# Designing a minibinder against a transglutaminase-like protein

The target is a transglutaminase-like superfamily protein from Granulicella pinectivorans.

Target sequence: MKGLRQRFRILFIRKRDLPLAMQASAWLFLAWLALDVLPGKLYLPMMRPDAREITLSDDDVQTYARRVRWSVRAAAKRVPWRAVCFHEGLAAHQMLSRAGISSLLHYGVDKTEGGGLEAHVWVTAGAWIVVGGEAYARFTEIATFGAKSK

Starting binder: HFSRRIRRLIRRISRRLSPSVAREFRQIVERMAAVLDDDQIIRILELLLRRVEEAAEEQEQEQQQQSQQQQEEEQLYVLEFAAMKSIFEVQRNQ

Folding the sequences together gives this model.
């Protein structure tokens, strides 16, 4: 009975987060438009963070950040357009900012052995790395942006 | 100790920015120079220049009623997003 109860719990967790995964898909689409498709002036207004000021406990921040991570990663594997760390980072940053969680999008670079450029994006909410945490330490951070709290 | 072409690009981009945003921009370039070769920096800055110039023209049409602080915040957002997009495109096209 242990495995069946655990399967039910896993299924309920994923179903509970399905609307958030649909939201993540929409943000991944907008990030794809902004990064891969739209030139010039059209992409800036659509990706401007819309920060809300809500005070959350560290536990509530961590709980929501885990849901955002799962939702963005799940959506990125399933959408029919390109969704890499840049798109995942933008989507996560938008979702956290709109939930009133102060978050930062970091981007960094490294040089490959072949002389090319490699870039990575990761998003933090306080002490938590929401997306991009597997590789971030290898990269030199160039800048951050986002709705950093006043 | 930047090359002449990089210094020219920095000057052209900085001309479009407030002094405080230009300081942030110079820090971004210095962080890139710690890791990247001049050719990579030049490619990123050429894309960034185009994007900053496009955004500046749009902002001039829209900013008649904004405070100076709001204008600097908007310039910083433009710079940081355009830098990120420029880096993304250089990586994608190599």

Every structure and binding outcome described here is predicted by computation, and none is measured.

## A83L

What happens when A83, in the binder's fourth helix, grows into leucine? The mutant is a better predicted binder. Alanine rests against the target's Y107, whereas leucine reaches the target's F145. A larger nonpolar side chain plausibly covers more of this aromatic surface, although the binder's I87 loses touch with the target's V109. A83L is carried forward.

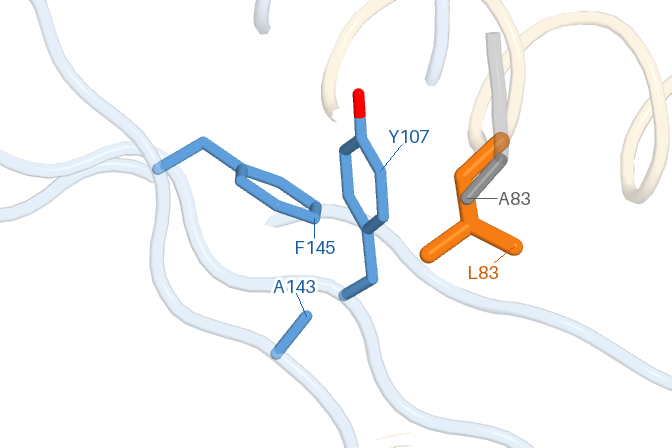
A83L near the target's Y107, A143 and F145, with the old side chain gray, the new one orange and target residues blue. Each close-up shows one of several predicted models, with close polar atoms joined by dashes; a bond that most other predictions lack is treated as absent in the text.

## F81L

Can leucine stand in for F81, on the same binder helix? This gives a poorer predicted binder than the best design so far. The phenylalanine lies among the target's A34, L35, Y43, M47 and L90, a largely hydrophobic patch. Leucine keeps M47 and picks up L44 but lets go of the rest, suggesting that it is too small to replace the ring. F81 stays.

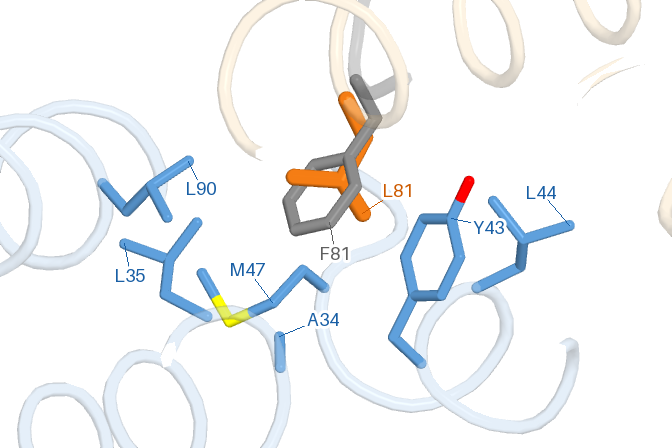
F81L with the target's A34, L35, Y43, L44, M47 and L90.

## F81V

How does valine fare at binder position 81? It too makes a poorer predicted binder, and is set aside. Valine touches the target's Y43, L44, M47 and F145, but gives up phenylalanine's contacts with A34, L35 and L90. Lost bulk is again a likely cause, and valine's branching close to the backbone also suits a helix less well.

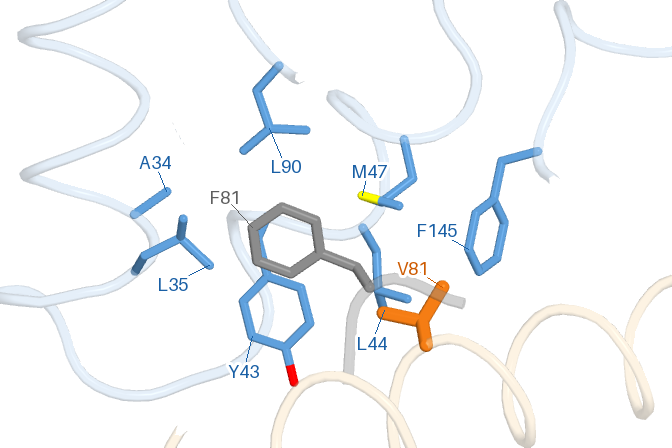
F81V with the target's L35, Y43, L44, M47, L90 and F145.

## E74Q and V90P

What if the binder's fourth helix takes E74Q and V90P together? The result is a far poorer predicted binder, and neither mutation is kept. Beforehand, E74 forms a salt bridge with the target's R48, and V90 leans on the target's L117. Afterward, the binder cannot be placed reliably. Glutamine removes the charge needed for the bridge, and proline tends to break helices, so either or both could be responsible.

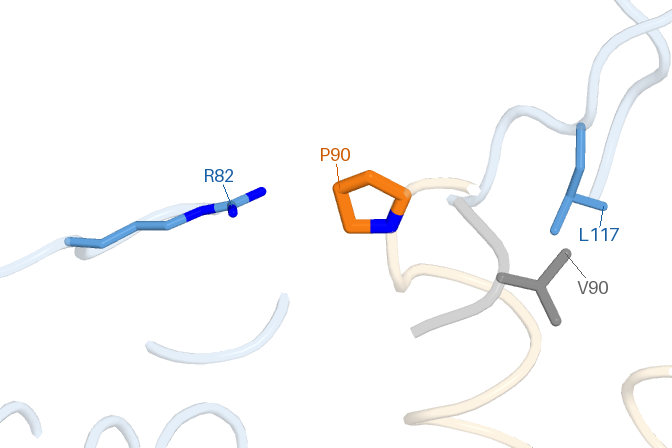
V90P near the target's R82 and L117, with the mutant overlaid on the earlier design's pose.

## M32P

What does proline do in place of M32, in the binder's second helix? The mutant is a poorer predicted binder, so methionine remains. Both residues touch the target's I142, though the binder's nearby I28 loses its contact with the target's A143. Proline has no backbone NH to donate a helical hydrogen bond, so a local distortion may be the cost.

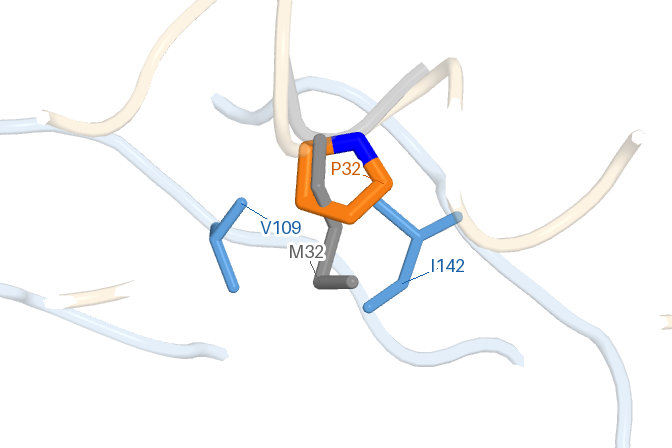
M32P beside the target's V109 and I142.

## Y77E

Suppose Y77, in the binder's fourth helix, becomes glutamate: what follows? This mutant is a far poorer predicted binder and is dropped. Tyrosine lies against the target's L44, M47, R48 and P49 and hydrogen bonds to the backbone of L44 and R48. With glutamate, no dependable arrangement of the complex emerges. An acid might seem a natural partner for R48, but the site probably needs tyrosine's broad ring and the reach of its hydroxyl.

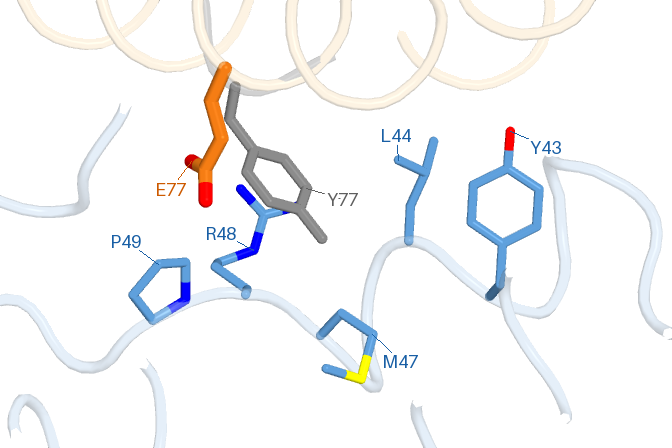
Y77E near the target's Y43, L44, M47, R48 and P49, with the mutant overlaid on the earlier design's pose.

## K85E

What comes of reversing a charge in the binder's fourth helix with K85E? A poorer predicted binder results, and lysine stays. K85 hydrogen bonds to the target's backbone at A34, L35 and L38 while lying along L35 and Y43. Glutamate instead touches the target's K41, and the binder shifts position. Backbone carbonyl oxygens carry partial negative charge, so they plausibly welcome lysine and repel glutamate.

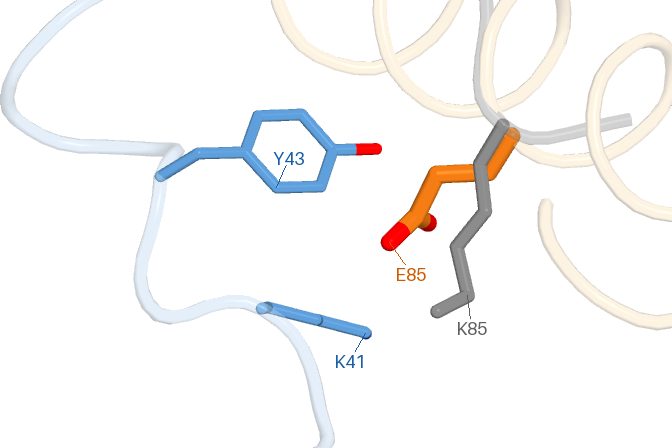
K85E near the target's K41 and Y43, with the old binder overlaid on the new pose.

## M84D

Can aspartate take over from its neighbor in the binder, M84? The mutant is a far poorer predicted binder and is discarded. Methionine nestles among the target's L35, F86, L90, L105 and Y107, whereas the aspartate version has no convincing placement on the target. A short, charged side chain would leave this greasy hollow unfilled and shed its water with little in return, which likely explains the loss.

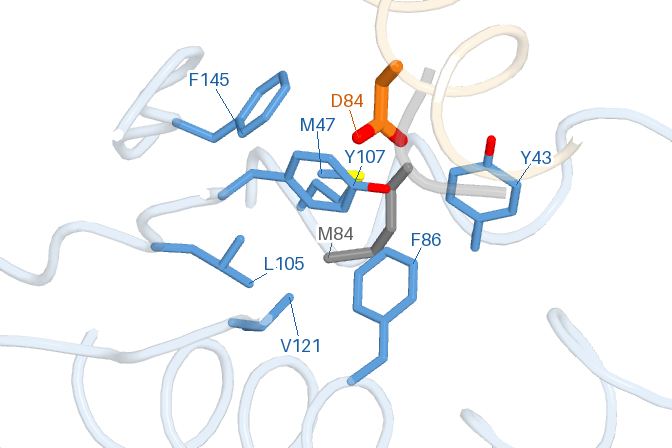
M84D with the target's Y43, M47, F86, L105, Y107, V121 and F145.

## K85L

And if the binder's K85 becomes leucine? This is about as good a predicted binder as the best design so far, which stays unchanged. Leucine cannot make lysine's hydrogen bonds to the target's backbone, yet it keeps the contacts with the target's L35 and Y43. Those bonds therefore look dispensable when nonpolar contact is preserved, and glutamate's trouble probably comes from its negative charge.

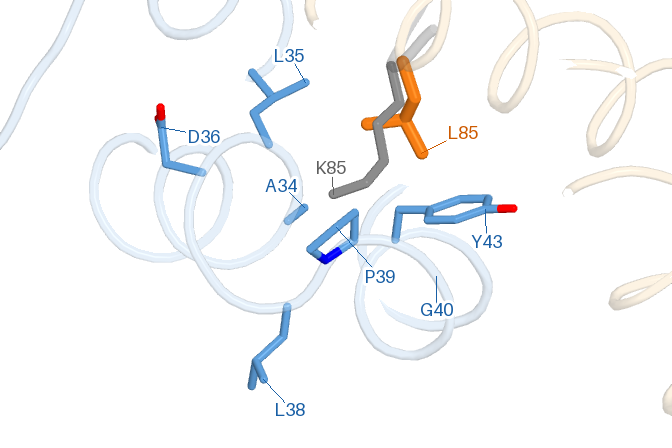
K85L beside the target's A34, L35, D36, L38, P39, G40 and Y43.

## E54D and K85E

How does K85E behave alongside E54D, in the binder's third helix? The pair makes a poorer predicted binder and is not retained. E54 only grazes the target's K41, and the shorter D54 has no lasting contact. E85 trades lysine's backbone bonds for contact with the target's K41 and a hydrogen bond to Y43, and the binder shifts again. Since K85E alone is also unfavorable, it probably accounts for the decline.

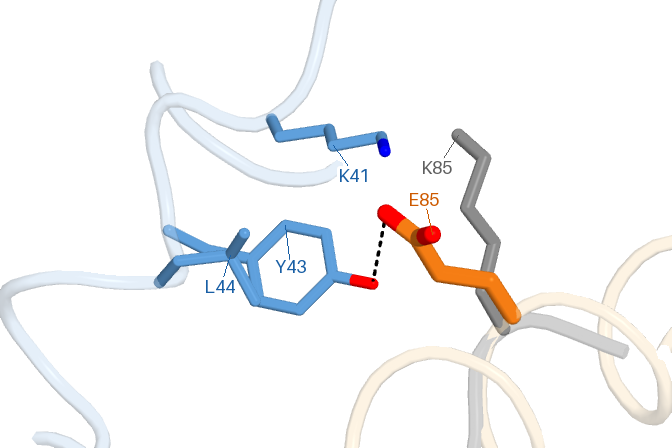
K85E near the target's K41, Y43 and L44, with the old binder overlaid on the new pose.

## E80W and F88L

What happens when the binder's fourth helix receives both E80W and F88L? The mutant is a comparable predicted binder, and neither change is adopted. W80 keeps glutamate's backbone hydrogen bond to the target's Y107 and its contact with F145, while spreading over Y107 and A143. F88 touches the target's L35, D36, R82, F86 and H87, but L88 retains only L35 and F86. A gain at one position may offset a loss at the other, or both may matter little.

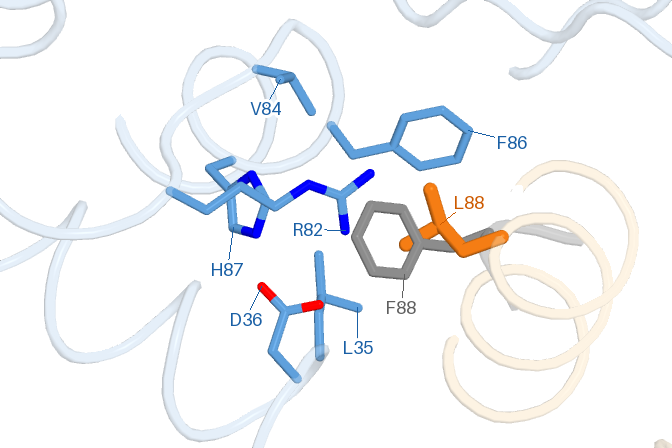
F88L with the target's L35, D36, R82, V84, F86 and H87.

## L36E

What about L36E, in the loop between the binder's second and third helices? It yields a far poorer predicted binder, so leucine is kept. Both side chains touch the target's V109 and L117, so a change of partners does not explain the drop. Chemistry offers a likely reason: leucine shields these nonpolar residues from water, while glutamate presses a charge against them.

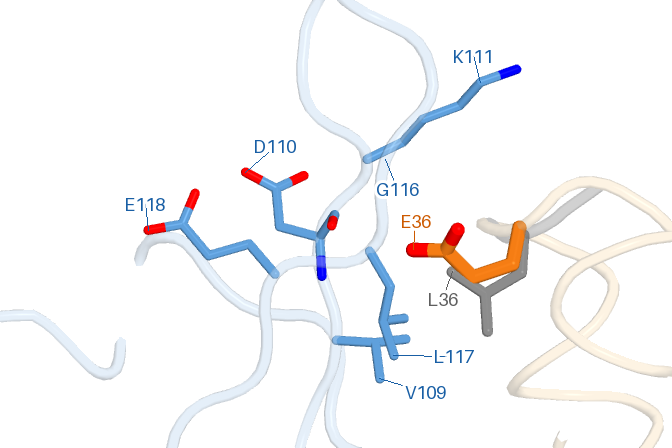
L36E with the target's V109, D110, K111, G116, L117 and E118.

## R51F

Does it matter if R51, in the binder's third helix, becomes phenylalanine? The mutant is a better predicted binder, and R51F joins A83L in the best design so far. Arginine and phenylalanine each merely brush the target's Y43, while elsewhere the binder's L83 comes into contact with the target's Y107. These contacts do not really explain the gain, which might instead involve how the binder's own helices fit together.

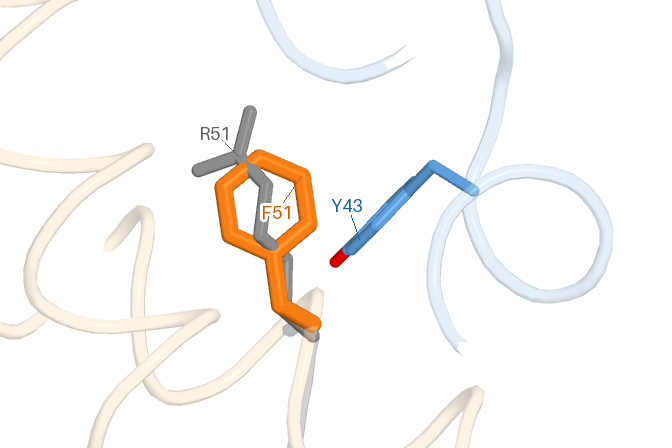
R51F near the target's Y43.

## F88M

Can methionine replace the binder's F88? This is a poorer predicted binder than the best design so far, and phenylalanine stays. Methionine holds on to the target's L35 and F86 but loses D36, R82 and H87, suggesting that a flat ring covers the site more fully. Leucine loses the same contacts with no overall penalty, but it comes paired with E80W in an earlier design, so the comparison is imperfect.

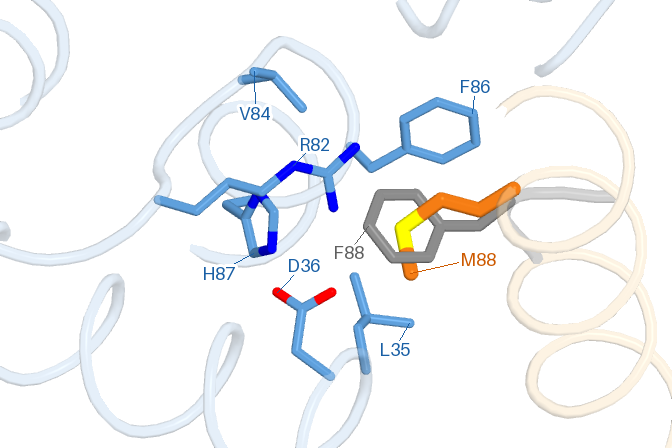
F88M with the target's L35, D36, R82, V84, F86 and H87.

## Q40N and E80K

What results from combining Q40N in the binder's third helix with E80K in its fourth? Together they make a better predicted binder, and both are carried forward with A83L and R51F. Q40 hydrogen bonds to the target's backbone at G115 and G116, and the shorter N40 keeps only the bond to G115. K80 preserves the backbone bond to the target's Y107 and the contact with F145, and it now lies against T144 and hydrogen bonds to its backbone. That added bond could help, but neither mutation is tried alone, so neither can take the credit.

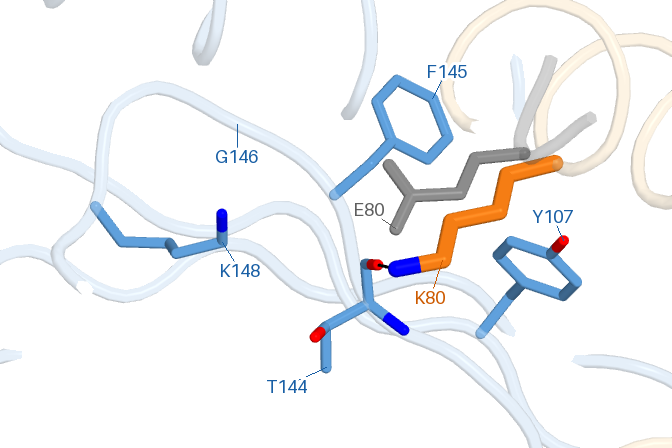
E80K with the target's Y107, T144, F145, G146 and K148.

## F88Y

What does adding a hydroxyl to the binder's F88 do? The tyrosine mutant is a similar predicted binder to the best design so far, which keeps phenylalanine. The ring still meets the target's L35, D36, F86 and H87, and the hydroxyl hydrogen bonds to D36 and R82. Those bonds may simply repay the cost of taking polar groups out of water.

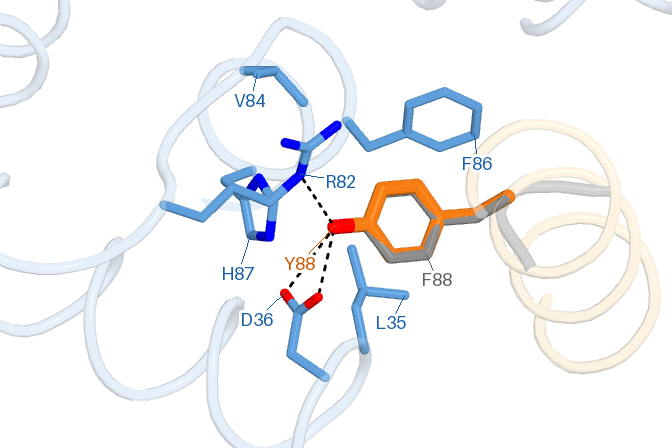
F88Y with the target's L35, D36, R82, V84, F86 and H87.

## Q27R

How does the binder respond to Q27R in its second helix? The mutant is neither a better nor a poorer predicted binder to any clear degree, and glutamine remains. Neither side chain makes sustained contact with the target, so the added charge presumably has little to act on.

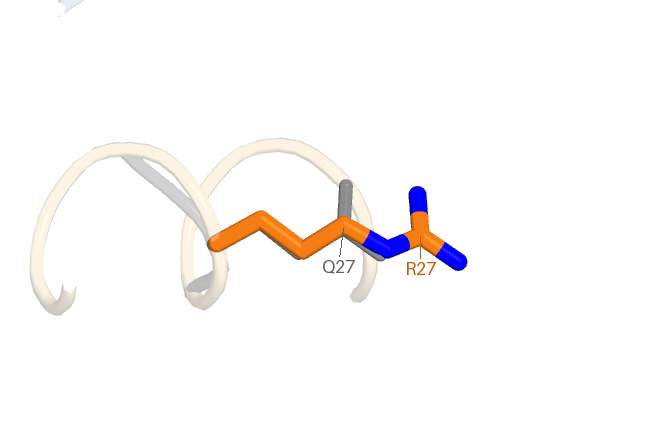
Q27R, with no target residue near enough to be drawn.

## F81A

What if the binder's F81 is trimmed to alanine? The outcome is a poorer predicted binder, and the mutation is left out. In the best design so far, the ring meets the target's A34, L35 and L90, while alanine touches only Y43. The binder's Y77 also loses its hold on the target's M47 and P49. As with leucine and valine, the smaller side chain seems to underfill the site.

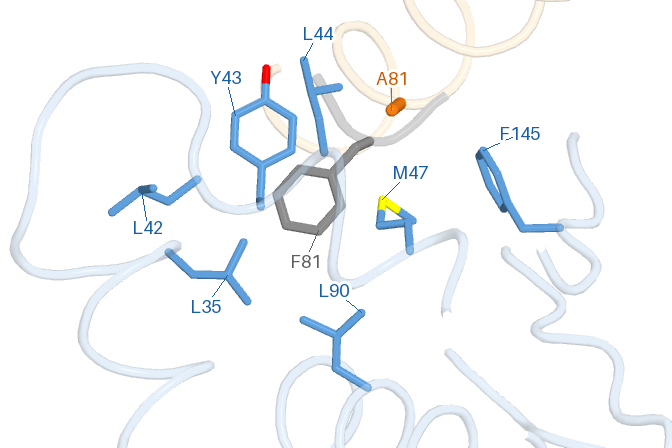
F81A with the target's L35, L42, Y43, L44, M47, L90 and F145.

## What this target wants from a binder

The best design overall carries Q40N, R51F, E80K and A83L. It is a far better predicted binder than the starting design, and its modelled interface is a confident one.

Final binder: HFSRRIRRLIRRISRRLSPSVAREFRQIVERMAAVLDDDNIIRILELLLRFVEEAAEEQEQEQQQQSQQQQEEEQLYVLKFALMKSIFEVQRNQ

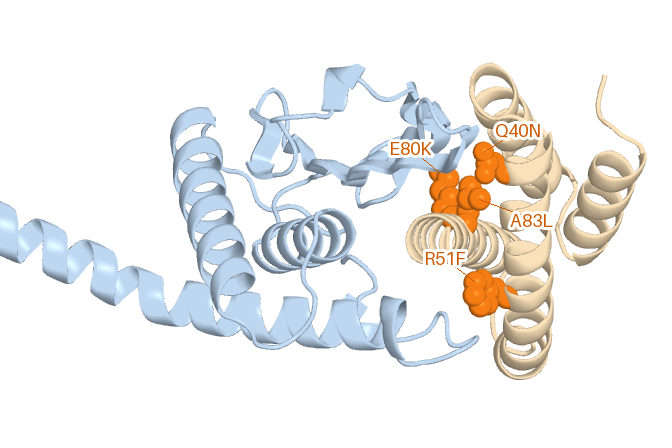
The whole final complex, with the target pale blue, the binder pale orange and the side chains that differ from the start as orange spheres.

The predictions favor large nonpolar and aromatic side chains along the binder's fourth helix, which carries most of the interface. They favor tyrosine at 77 against the target's R48 and P49, phenylalanine at 81 against L35 and L90, and methionine at 84 against F86, L90 and Y107. Binder position 83 prefers leucine to alanine, and position 88 does well with either phenylalanine or tyrosine. Outside this helix, the binder's L36 supplies nonpolar cover for the target's V109 and L117.

Binder position 85 accepts lysine or leucine. Phenylalanine is favored at 51 for unclear reasons, and N40 and K80 are supported only as a pair.

The predictions argue against acidic residues at binder positions 36, 77, 84 and 85, smaller side chains at 81, methionine at 88, proline at 32, and the combination of E74Q with V90P. Above all, they favor keeping the target's hydrophobic patches well filled and free of negative charge.